Student: The target is a GRAM domain-containing protein from Weeksellaceae, possibly just one domain of it, and the binder is a nanobody. How does the starting design sit?

Target: MENFHTQSGGLILGAIRMTSPLAQIVIREDSLIINHSLFFKLVFTSEDIIDIIPNYDFFEKGVVIKHNKSKYNSKIIFRTFKPDKLIEEIKKTGFF

Starting nanobody: QVQLQESGGGLVQAGGSLRLSCTYSGQINDDYVMGWFRQAPGKERETVATIDLGSGTTQYADAVKGRFTISRDNAKDTVYLEMNSLKPEDTAVYYCASARRGATSVSLLNWGQGTQVTVSS

Computed backbone of the complex, before any changes:
Amino acid sequence: MENFHTQSGGLILGAIRMTSPLAQIVIREDSLIINHSLFFKLVFTSEDIIDIIPNYDFFEKGVVIKHNKSKYNSKIIFRTFKPDKLIEEIKKTGFF
Amino acid sequence: QVQLQESGGGLVQAGGSLRLSCTYSGQINDDYVMGWFRQAPGKERETVATIDLGSGTTQYADAVKGRFTISRDNAKDTVYLEMNSLKPEDTAVYYCASARRGATSVSLLNWGQGTQVTVSS
């Protein structure tokens, strides 16, 4: 059985804040995927990730995806009230 | 090259209704998504409603669910946003946008010029 995690949350992508409808993040051992509003689909492998860090700023609370994919926006934050919990869940999948 | 033209904005009292239109030209087919975004003064642009031009599937921001309806008229190359039960908090510039489904960056969206909606109390 594959270990994975998924949850809903807001998304900041570049200069656009998408707090509703919610985005979905799906993390498996080999991939991290963020979908939003049918407009956006972001796909990462572990090699694409520089770091995954918490952000506690009141207006941008969530998990920052630091990545090296030049065609993606550099600013990507998956919003959650519990950034540390999400990072823990990501680590449990083996992705990062 | 896709071009988008919004219309239908204006001033309305709280509780009122408006219908925004977005007419598109260029190569838009059933692998595209269209939608409405809005930006209030001092705030970042946010998603309001989206429609998949292939499946017809719609999605709405929670703040507008039950009040706003996105729809499409293929014969007129137009997407609409029907806004009912308007609140002062709905005051913003409303932008139409389009992209092929699954865009990987905001820069891949085509944007209209925006139309002002002002809801007075």
């Amino acid at each position: 059985m594959e270990n994975f995690h998924t949850q809903s949350g807001g998304l900041i992508l570049g200069a656009i804040r998408m707090t509703s409808p919610l985005a979905q993040i799906v993390i498996r051992e080999d991939s991290l995927i963020i979908n939003h509003s049918l407009f956006f689909k972001l796909v990462f492998t572990s090699e694409d990730i520089i770091d995954i860090i918490p952000n506690y700023d009141f207006f941008e609370k969530g998990v920052v995806i630091k990545h090296n994919k030049s065609k993606y926006n550099s600013k990507i934050i998956f919003r959650t009230f519990k950034p540390d919990k999400l990072i823990e869940e990501i680590k449990k999948t083996g992705f990062f | 090259q896709v071009q988008l033209q919004e219309s239908g904005g204006g001033l309305v009292q709280a509780g009122g209704s408006l219908r925004l239109s977005c007419t598109y030209s260029g190569q838009i087919n059933d692998d595209y998504v269209m939608g409405w975004f809005r930006q209030a003064p001092g705030k970042e642009r946010e998603t309001v409603a989206t429609i998949d031009l292939g499946s017809g599937t719609t999605q709405y921001a929670d703040a507008v669910k039950g009040r706003f309806t996105i729809s499409r008229d293929n014969a007129k190359d137009t997407v609409y946003l029907e806004m009912n039960s308007l609140k002062p908090e709905d005051t913003a510039v409303y932008y139409c946008a389009s992209a092929r489904r699954g865009a990987t960056s905001v820069s891949l969206l085509n944007w209209g010029q925006g139309t002002q909606v002002t809801v007075s109390s």

Tutor: All structures and binding outcomes here come from computer prediction, not measurement. Numbering runs sequentially along each chain, without an antibody scheme.

The binder's CDR3 loop runs beside a target strand, with Gly102 and Ala103 forming backbone hydrogen bonds to the target's Leu38, Phe39 and Lys41. The binder's Val33, Phe37, Thr50, Ala99 and Leu109 surround the target's Phe39, while Val106 nestles against its Leu13, Ile16 and Phe40. In the framework, Glu44 forms a salt bridge with the target's Arg17. This design is our first reference, the best so far, on which mutations are made.

Student: What does Ala103→Tyr do in the first round?

Tutor: Predicted binding is far weaker. Ala103 lies against the target's Phe40, and with tyrosine the binder has no reliable placement. A large ring probably cannot fit where the backbones come so close.

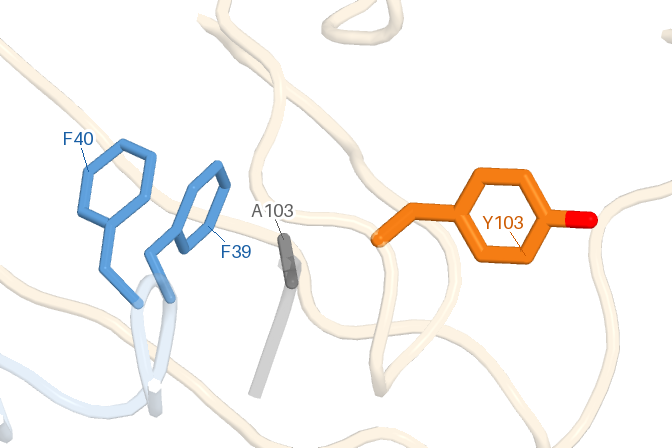
Ala103→Tyr near the target's Phe39 and Phe40, with the old side chain gray, the new one orange and target residues blue. In every panel, a dashed line is a polar contact in that particular model; the description keeps to bonds found in a majority of the models.

Student: And Val33→Leu + Ala103→Val + Ser105→Asp?

Tutor: That is far inferior by the score, with no dependable binding arrangement. It enlarges side chains beside the target's Phe39 and Phe40 and puts a charge where Ser105 hydrogen-bonds to the target's Asn73. Any of these could be responsible.

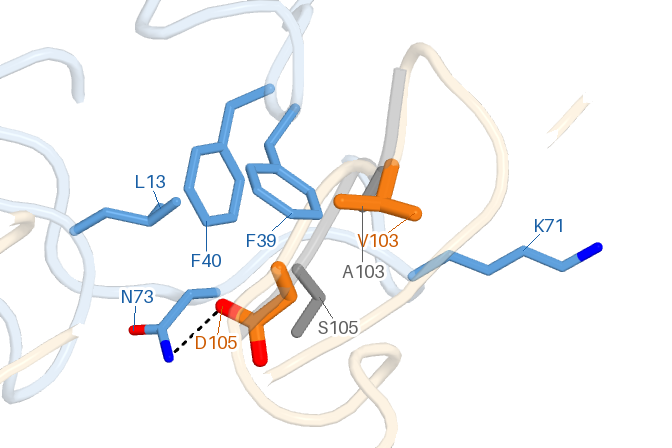
Ala103→Val and Ser105→Asp with the target's Phe39, Phe40 and Asn73.

Student: How about Gly35→Tyr + Ser98→Gly + Gly102→Ser?

Tutor: Predicted binding is much weaker, and the docking is uncertain. The original Gly35, in CDR1, and Ser98, in CDR3, only graze the target's Phe39, while Gly102 bonds to its backbone. Tyrosine might crowd that ring, but its effect isn't isolated.

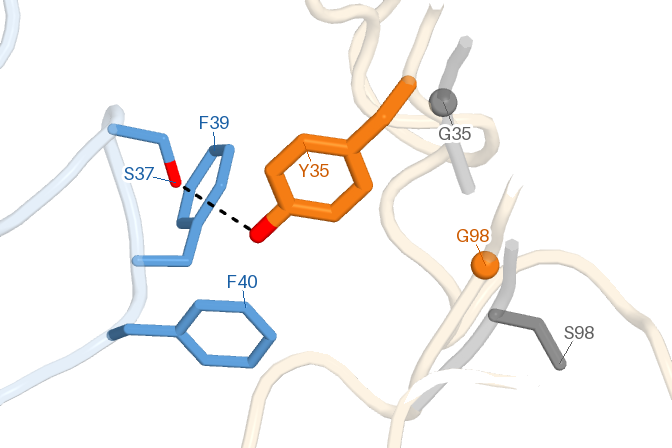
Gly35→Tyr and Ser98→Gly beside the target's Ser37, Phe39 and Phe40.

Student: What happens with Gly102→Leu + Ala103→Phe + Thr104→Glu?

Tutor: The variant is inferior by the score. These mutations rewrite the stretch that pairs with the target's strand and touches its Tyr72, and no trustworthy complex emerges. Phe103 may repeat the trouble with tyrosine there.

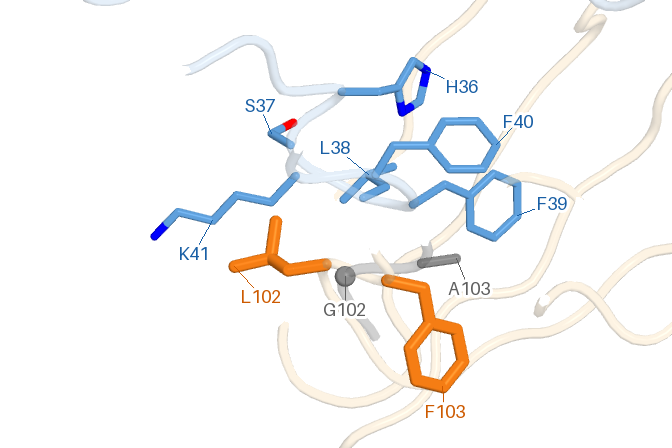
Gly102→Leu and Ala103→Phe along the target's Leu38, Phe39, Phe40 and Lys41.

Student: Suppose we take Thr50→Trp + Ala97→Ile + Val106→Leu?

Tutor: Expected binding is far weaker, with the binder's position unresolved. Thr50, in CDR2, loses the hydroxyl that can bond to the target's Ser37 backbone, and all three side chains grow near the target's Phe39 or Phe40. Overcrowding is plausible.

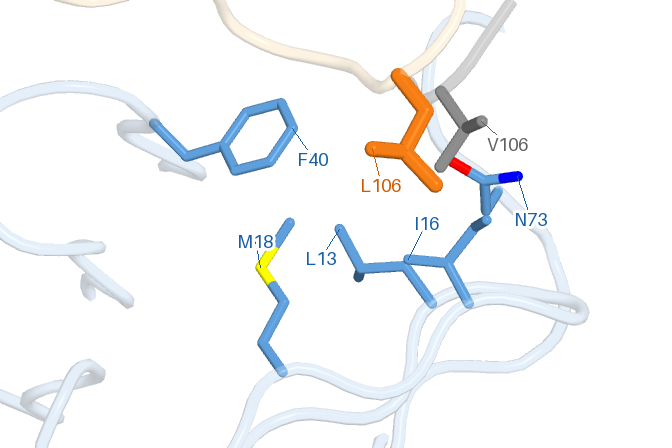
Val106→Leu among the target's Leu13, Ile16 and Phe40.

Student: What about Gly102→Tyr?

Tutor: It is superior by the score and becomes the reference. Tyr102 keeps the backbone bond to the target's Leu38, loses the one to Phe39, and lays its side chain against Leu38 and Lys41. The binder's Arg101 and Gln59 gain contact with the target's Leu38 and Leu22 respectively, although Thr50 and Gln59 lose their bonds to the target's Ser37 backbone. The added nonpolar contact apparently outweighs the lost hydrogen bonds.

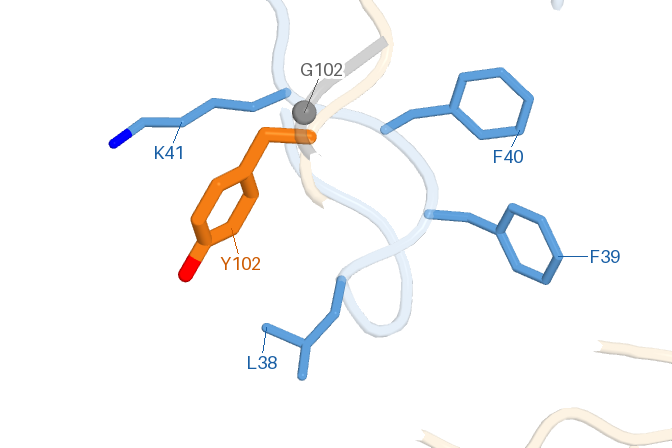
Gly102→Tyr beside the target's Leu38, Phe39 and Lys41.

Student: With Tyr102 in place, how does Gly35→Thr fare?

Tutor: Predicted binding becomes much weaker. Threonine reaches the target's Phe39 more fully than glycine, but the binder's Thr50 loses that ring and the framework contacts shift. The space glycine leaves seems to help seat Phe39.

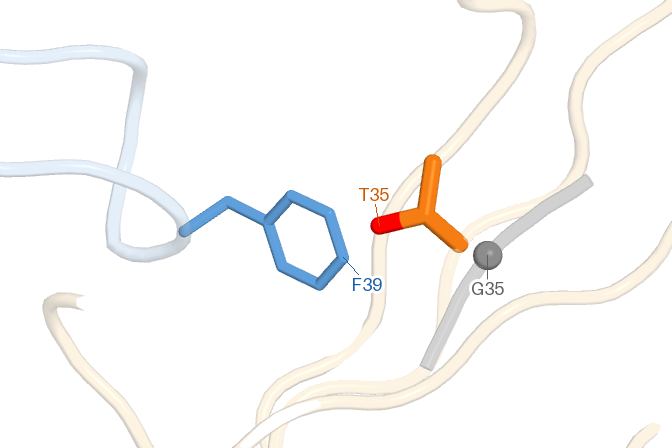
Gly35→Thr next to the target's Phe39.

Student: And Val33→Leu + Ser105→Tyr + Leu109→Phe?

Tutor: By the score it is far inferior, and no convincing fit appears. Val33 and Leu109 already touch the target's Phe39, and Ser105 bonds to its Asn73. Larger replacements may disturb either site.

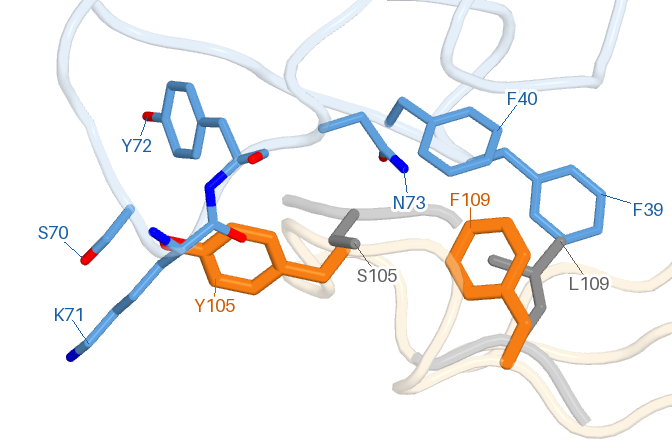
Leu109→Phe and Ser105→Tyr, overlaid on the earlier design's pose, near the target's Phe39, Phe40 and Asn73.

Student: What does Ser105→Asn do?

Tutor: Predicted binding is stronger, so the reference now carries Tyr102 and Asn105. Asparagine keeps the hydrogen bond to the target's Asn73, rests against that residue, and adds a bond to the target's Lys71 backbone. Its longer reach and an amide that both donates and accepts hydrogen bonds probably suit this polar loop.

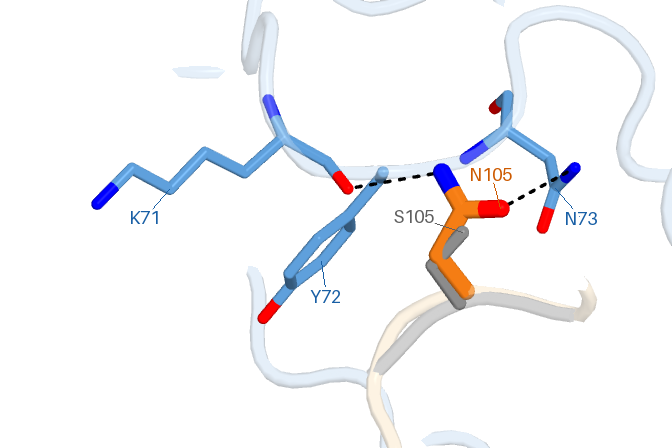
Ser105→Asn with the target's Lys71, Tyr72 and Asn73.

Student: How does Thr50→Leu compare?

Tutor: It is inferior by the score. Leucine still meets the target's Phe39, and the binder's Gln59 gains a bond to the target's Ser37, but Ala99 loses its contact with Phe39. The larger side chain may nudge the ring away from CDR3.

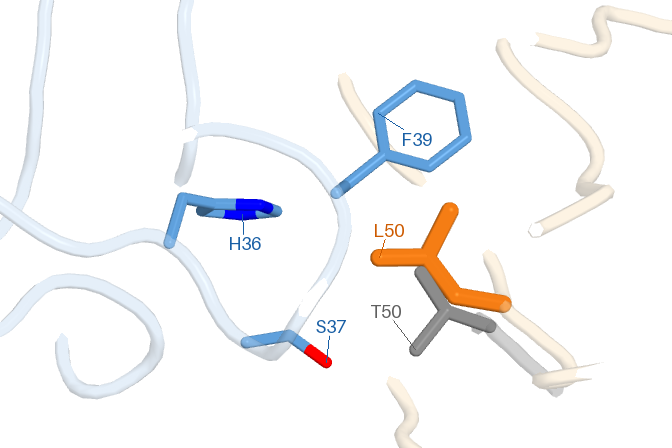
Thr50→Leu near the target's His36, Ser37 and Phe39.

Student: What about Met34→Ile + Ala99→Pro + Val106→Ile?

Tutor: Modelled binding is far weaker, without a credible placement. The binder's Met34 only brushes the target's Phe39, whereas Ala99 rests on it and Val106 meets the neighbouring hydrophobic patch. Proline could distort CDR3, or either isoleucine could fit poorly.

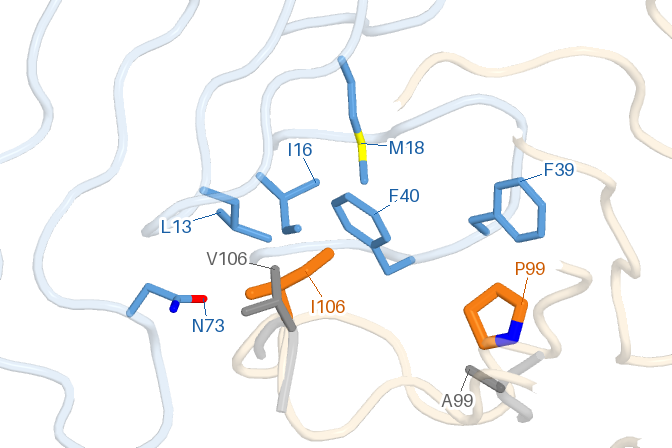
Val106→Ile and Ala99→Pro with the target's Leu13, Ile16, Phe39 and Phe40.

Student: And Tyr102→Gly + Asn105→Leu + Val106→Pro?

Tutor: This comes out far inferior by the score. Glycine gives up the contacts with the target's Leu38 and Lys41, bonding to the Phe39 backbone instead. Leucine touches the target's Asn73 but loses asparagine's hydrogen bonds. Proline, lacking a backbone NH, makes no bond to Asn73 and no longer reaches the target's Leu13. The binder's Arg45 also loses its backbone bond to the target's Arg17. The losses probably add up.

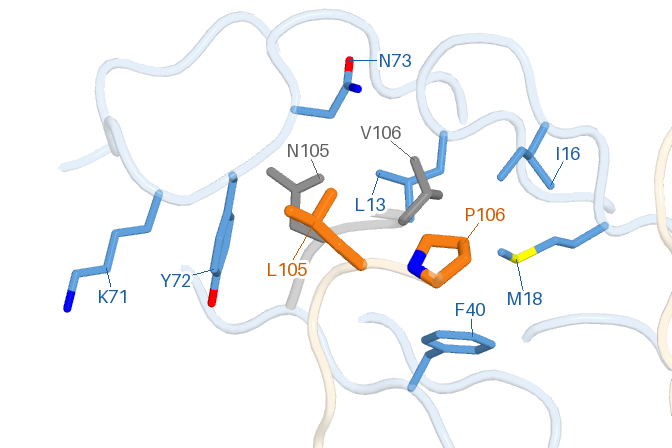
Val106→Pro and Asn105→Leu near the target's Leu13, Ile16, Phe40 and Asn73.

Student: What comes of Leu109→Ile?

Tutor: Predicted binding is essentially unchanged, and the reference keeps leucine. Isoleucine retains contact with the target's Phe40 but not Phe39, suggesting that touching Phe39 from here is dispensable.

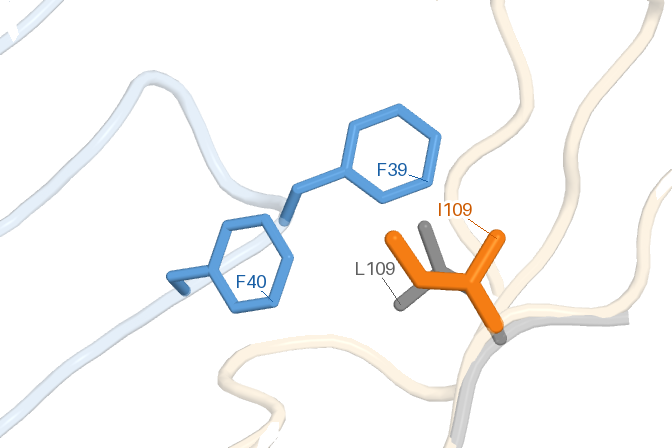
Leu109→Ile beside the target's Phe39 and Phe40.

Student: And Gly35→Phe?

Tutor: It is far inferior by the score. The new ring meets the target's Phe39, but the binder's Val33 and Phe37 lose it, and Val33 also loses the target's Leu38. New contacts from Gln59, Tyr102 and Ala103 don't compensate. Like threonine, phenylalanine seems to occupy room that Phe39 needs.

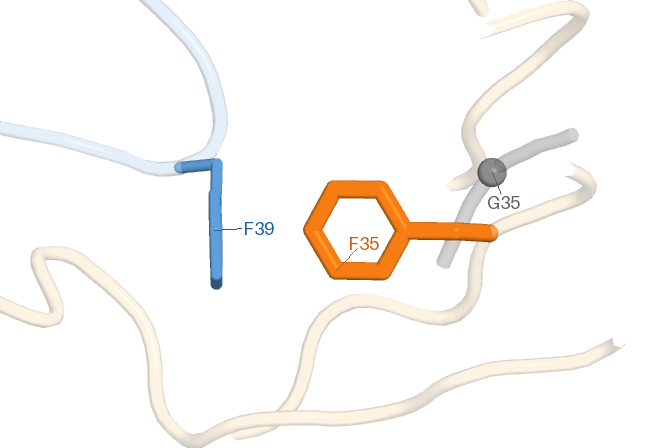
Gly35→Phe next to the target's Phe39.

Student: How does Ser98→Leu + Ala103→Tyr + Thr104→Trp do?

Tutor: Computed binding is much weaker, and the complex is poorly defined. Bulk is added near the target's Phe39, Phe40 and Tyr72. Tyr103 was damaging alone, so this says little about the other mutations.

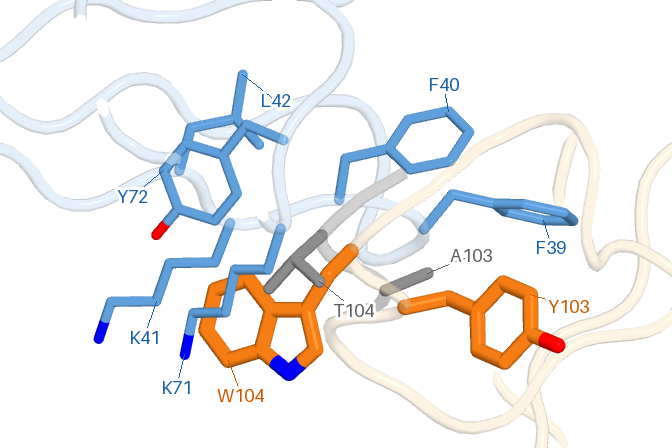
Thr104→Trp and Ala103→Tyr near the target's Phe40, Lys41 and Tyr72.

Student: What about Asp31→Asn + Ser98→Ala + Thr104→Val?

Tutor: That is superior by the score, and all three enter the reference. Position 31, in CDR1, has no lasting target contact before or after, and Ala98 skims the target's Phe39 as serine did. Val104 keeps threonine's contact with the target's Tyr72, with a methyl replacing the hydroxyl, which may suit an aromatic neighbour. Elsewhere, Tyr102 regains the backbone bond to the target's Phe39, Arg45 meets its Ile16, and Thr50 meets its Ser37. No single mutation can be credited.

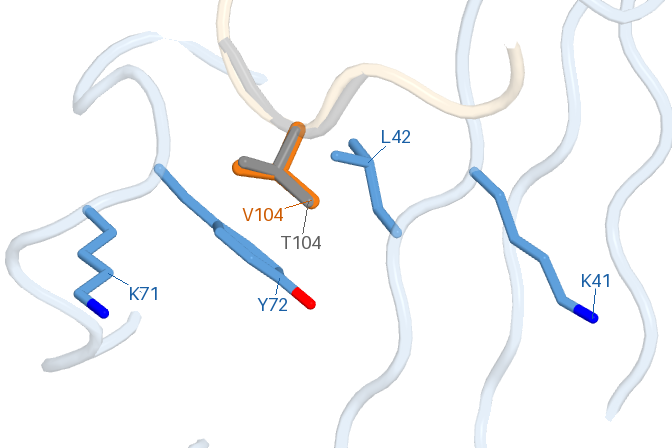
Thr104→Val with the target's Lys41, Leu42, Lys71 and Tyr72.

Student: And Asn105→Pro?

Tutor: Predicted binding is far weaker, with no reliable docking. Proline cannot make asparagine's side-chain bonds to the target's Lys71 and Asn73, and its rigid ring may also bend the loop away from the target.

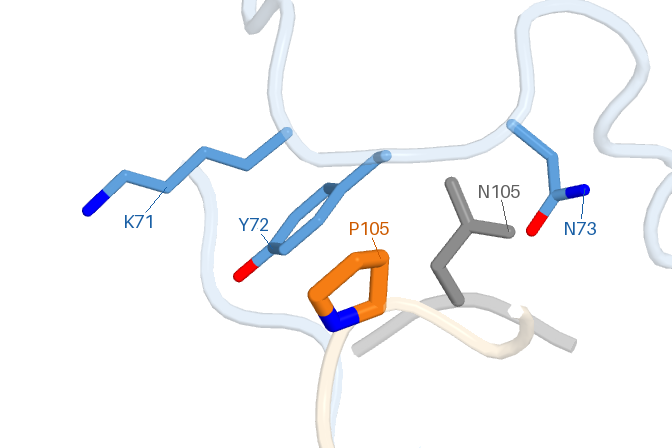
Asn105→Pro beside the target's Lys71, Tyr72 and Asn73.

Student: Which design is best overall?

Tutor: The one carrying Asp31→Asn + Ser98→Ala + Gly102→Tyr + Thr104→Val + Ser105→Asn. It is far superior to the start by the score, and its interface is confidently predicted.

Final nanobody: QVQLQESGGGLVQAGGSLRLSCTYSGQINDNYVMGWFRQAPGKERETVATIDLGSGTTQYADAVKGRFTISRDNAKDTVYLEMNSLKPEDTAVYYCAAARRYAVNVSLLNWGQGTQVTVSS

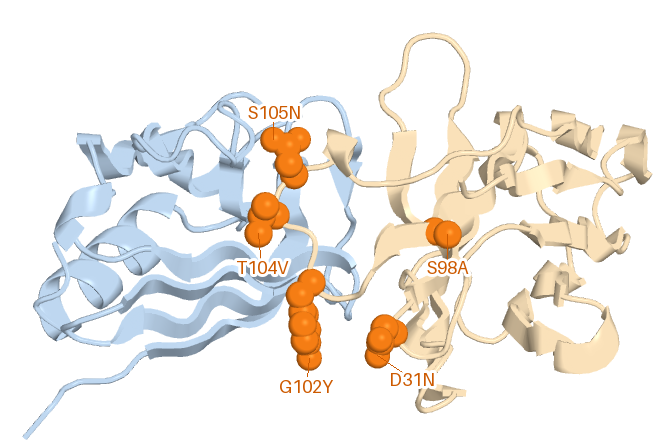
The whole final complex, with the target pale blue, the binder pale orange and side chains that differ from the start as orange spheres.

Student: So what does this target want from a binder?

Tutor: The predictions favor a hydrophobic cradle for the target's Phe39, formed by the binder's Val33, Phe37, Thr50 and Ala99, with glycine at 35 leaving room. They favor CDR3 pairing with the target's strand, using tyrosine at 102 to cover the target's Leu38 and Lys41 and a small alanine at 103. At 105 they favor asparagine, bonding to the target's Lys71 and Asn73.

Leucine and isoleucine serve about equally at 109. Valine at 104 meets the target's Tyr72, and valine at 106 meets its Leu13, Ile16 and Phe40, though neither position is varied alone. The framework's hold on the target's Ile16 and Arg17 is also present in the best design.

The predictions argue against filling position 35, enlarging 50, putting a large ring at 103 or placing proline at 105. Extra bulk appears useful where it reaches uncovered target surface, as at 102, and costly where it crowds Phe39 or the paired backbones.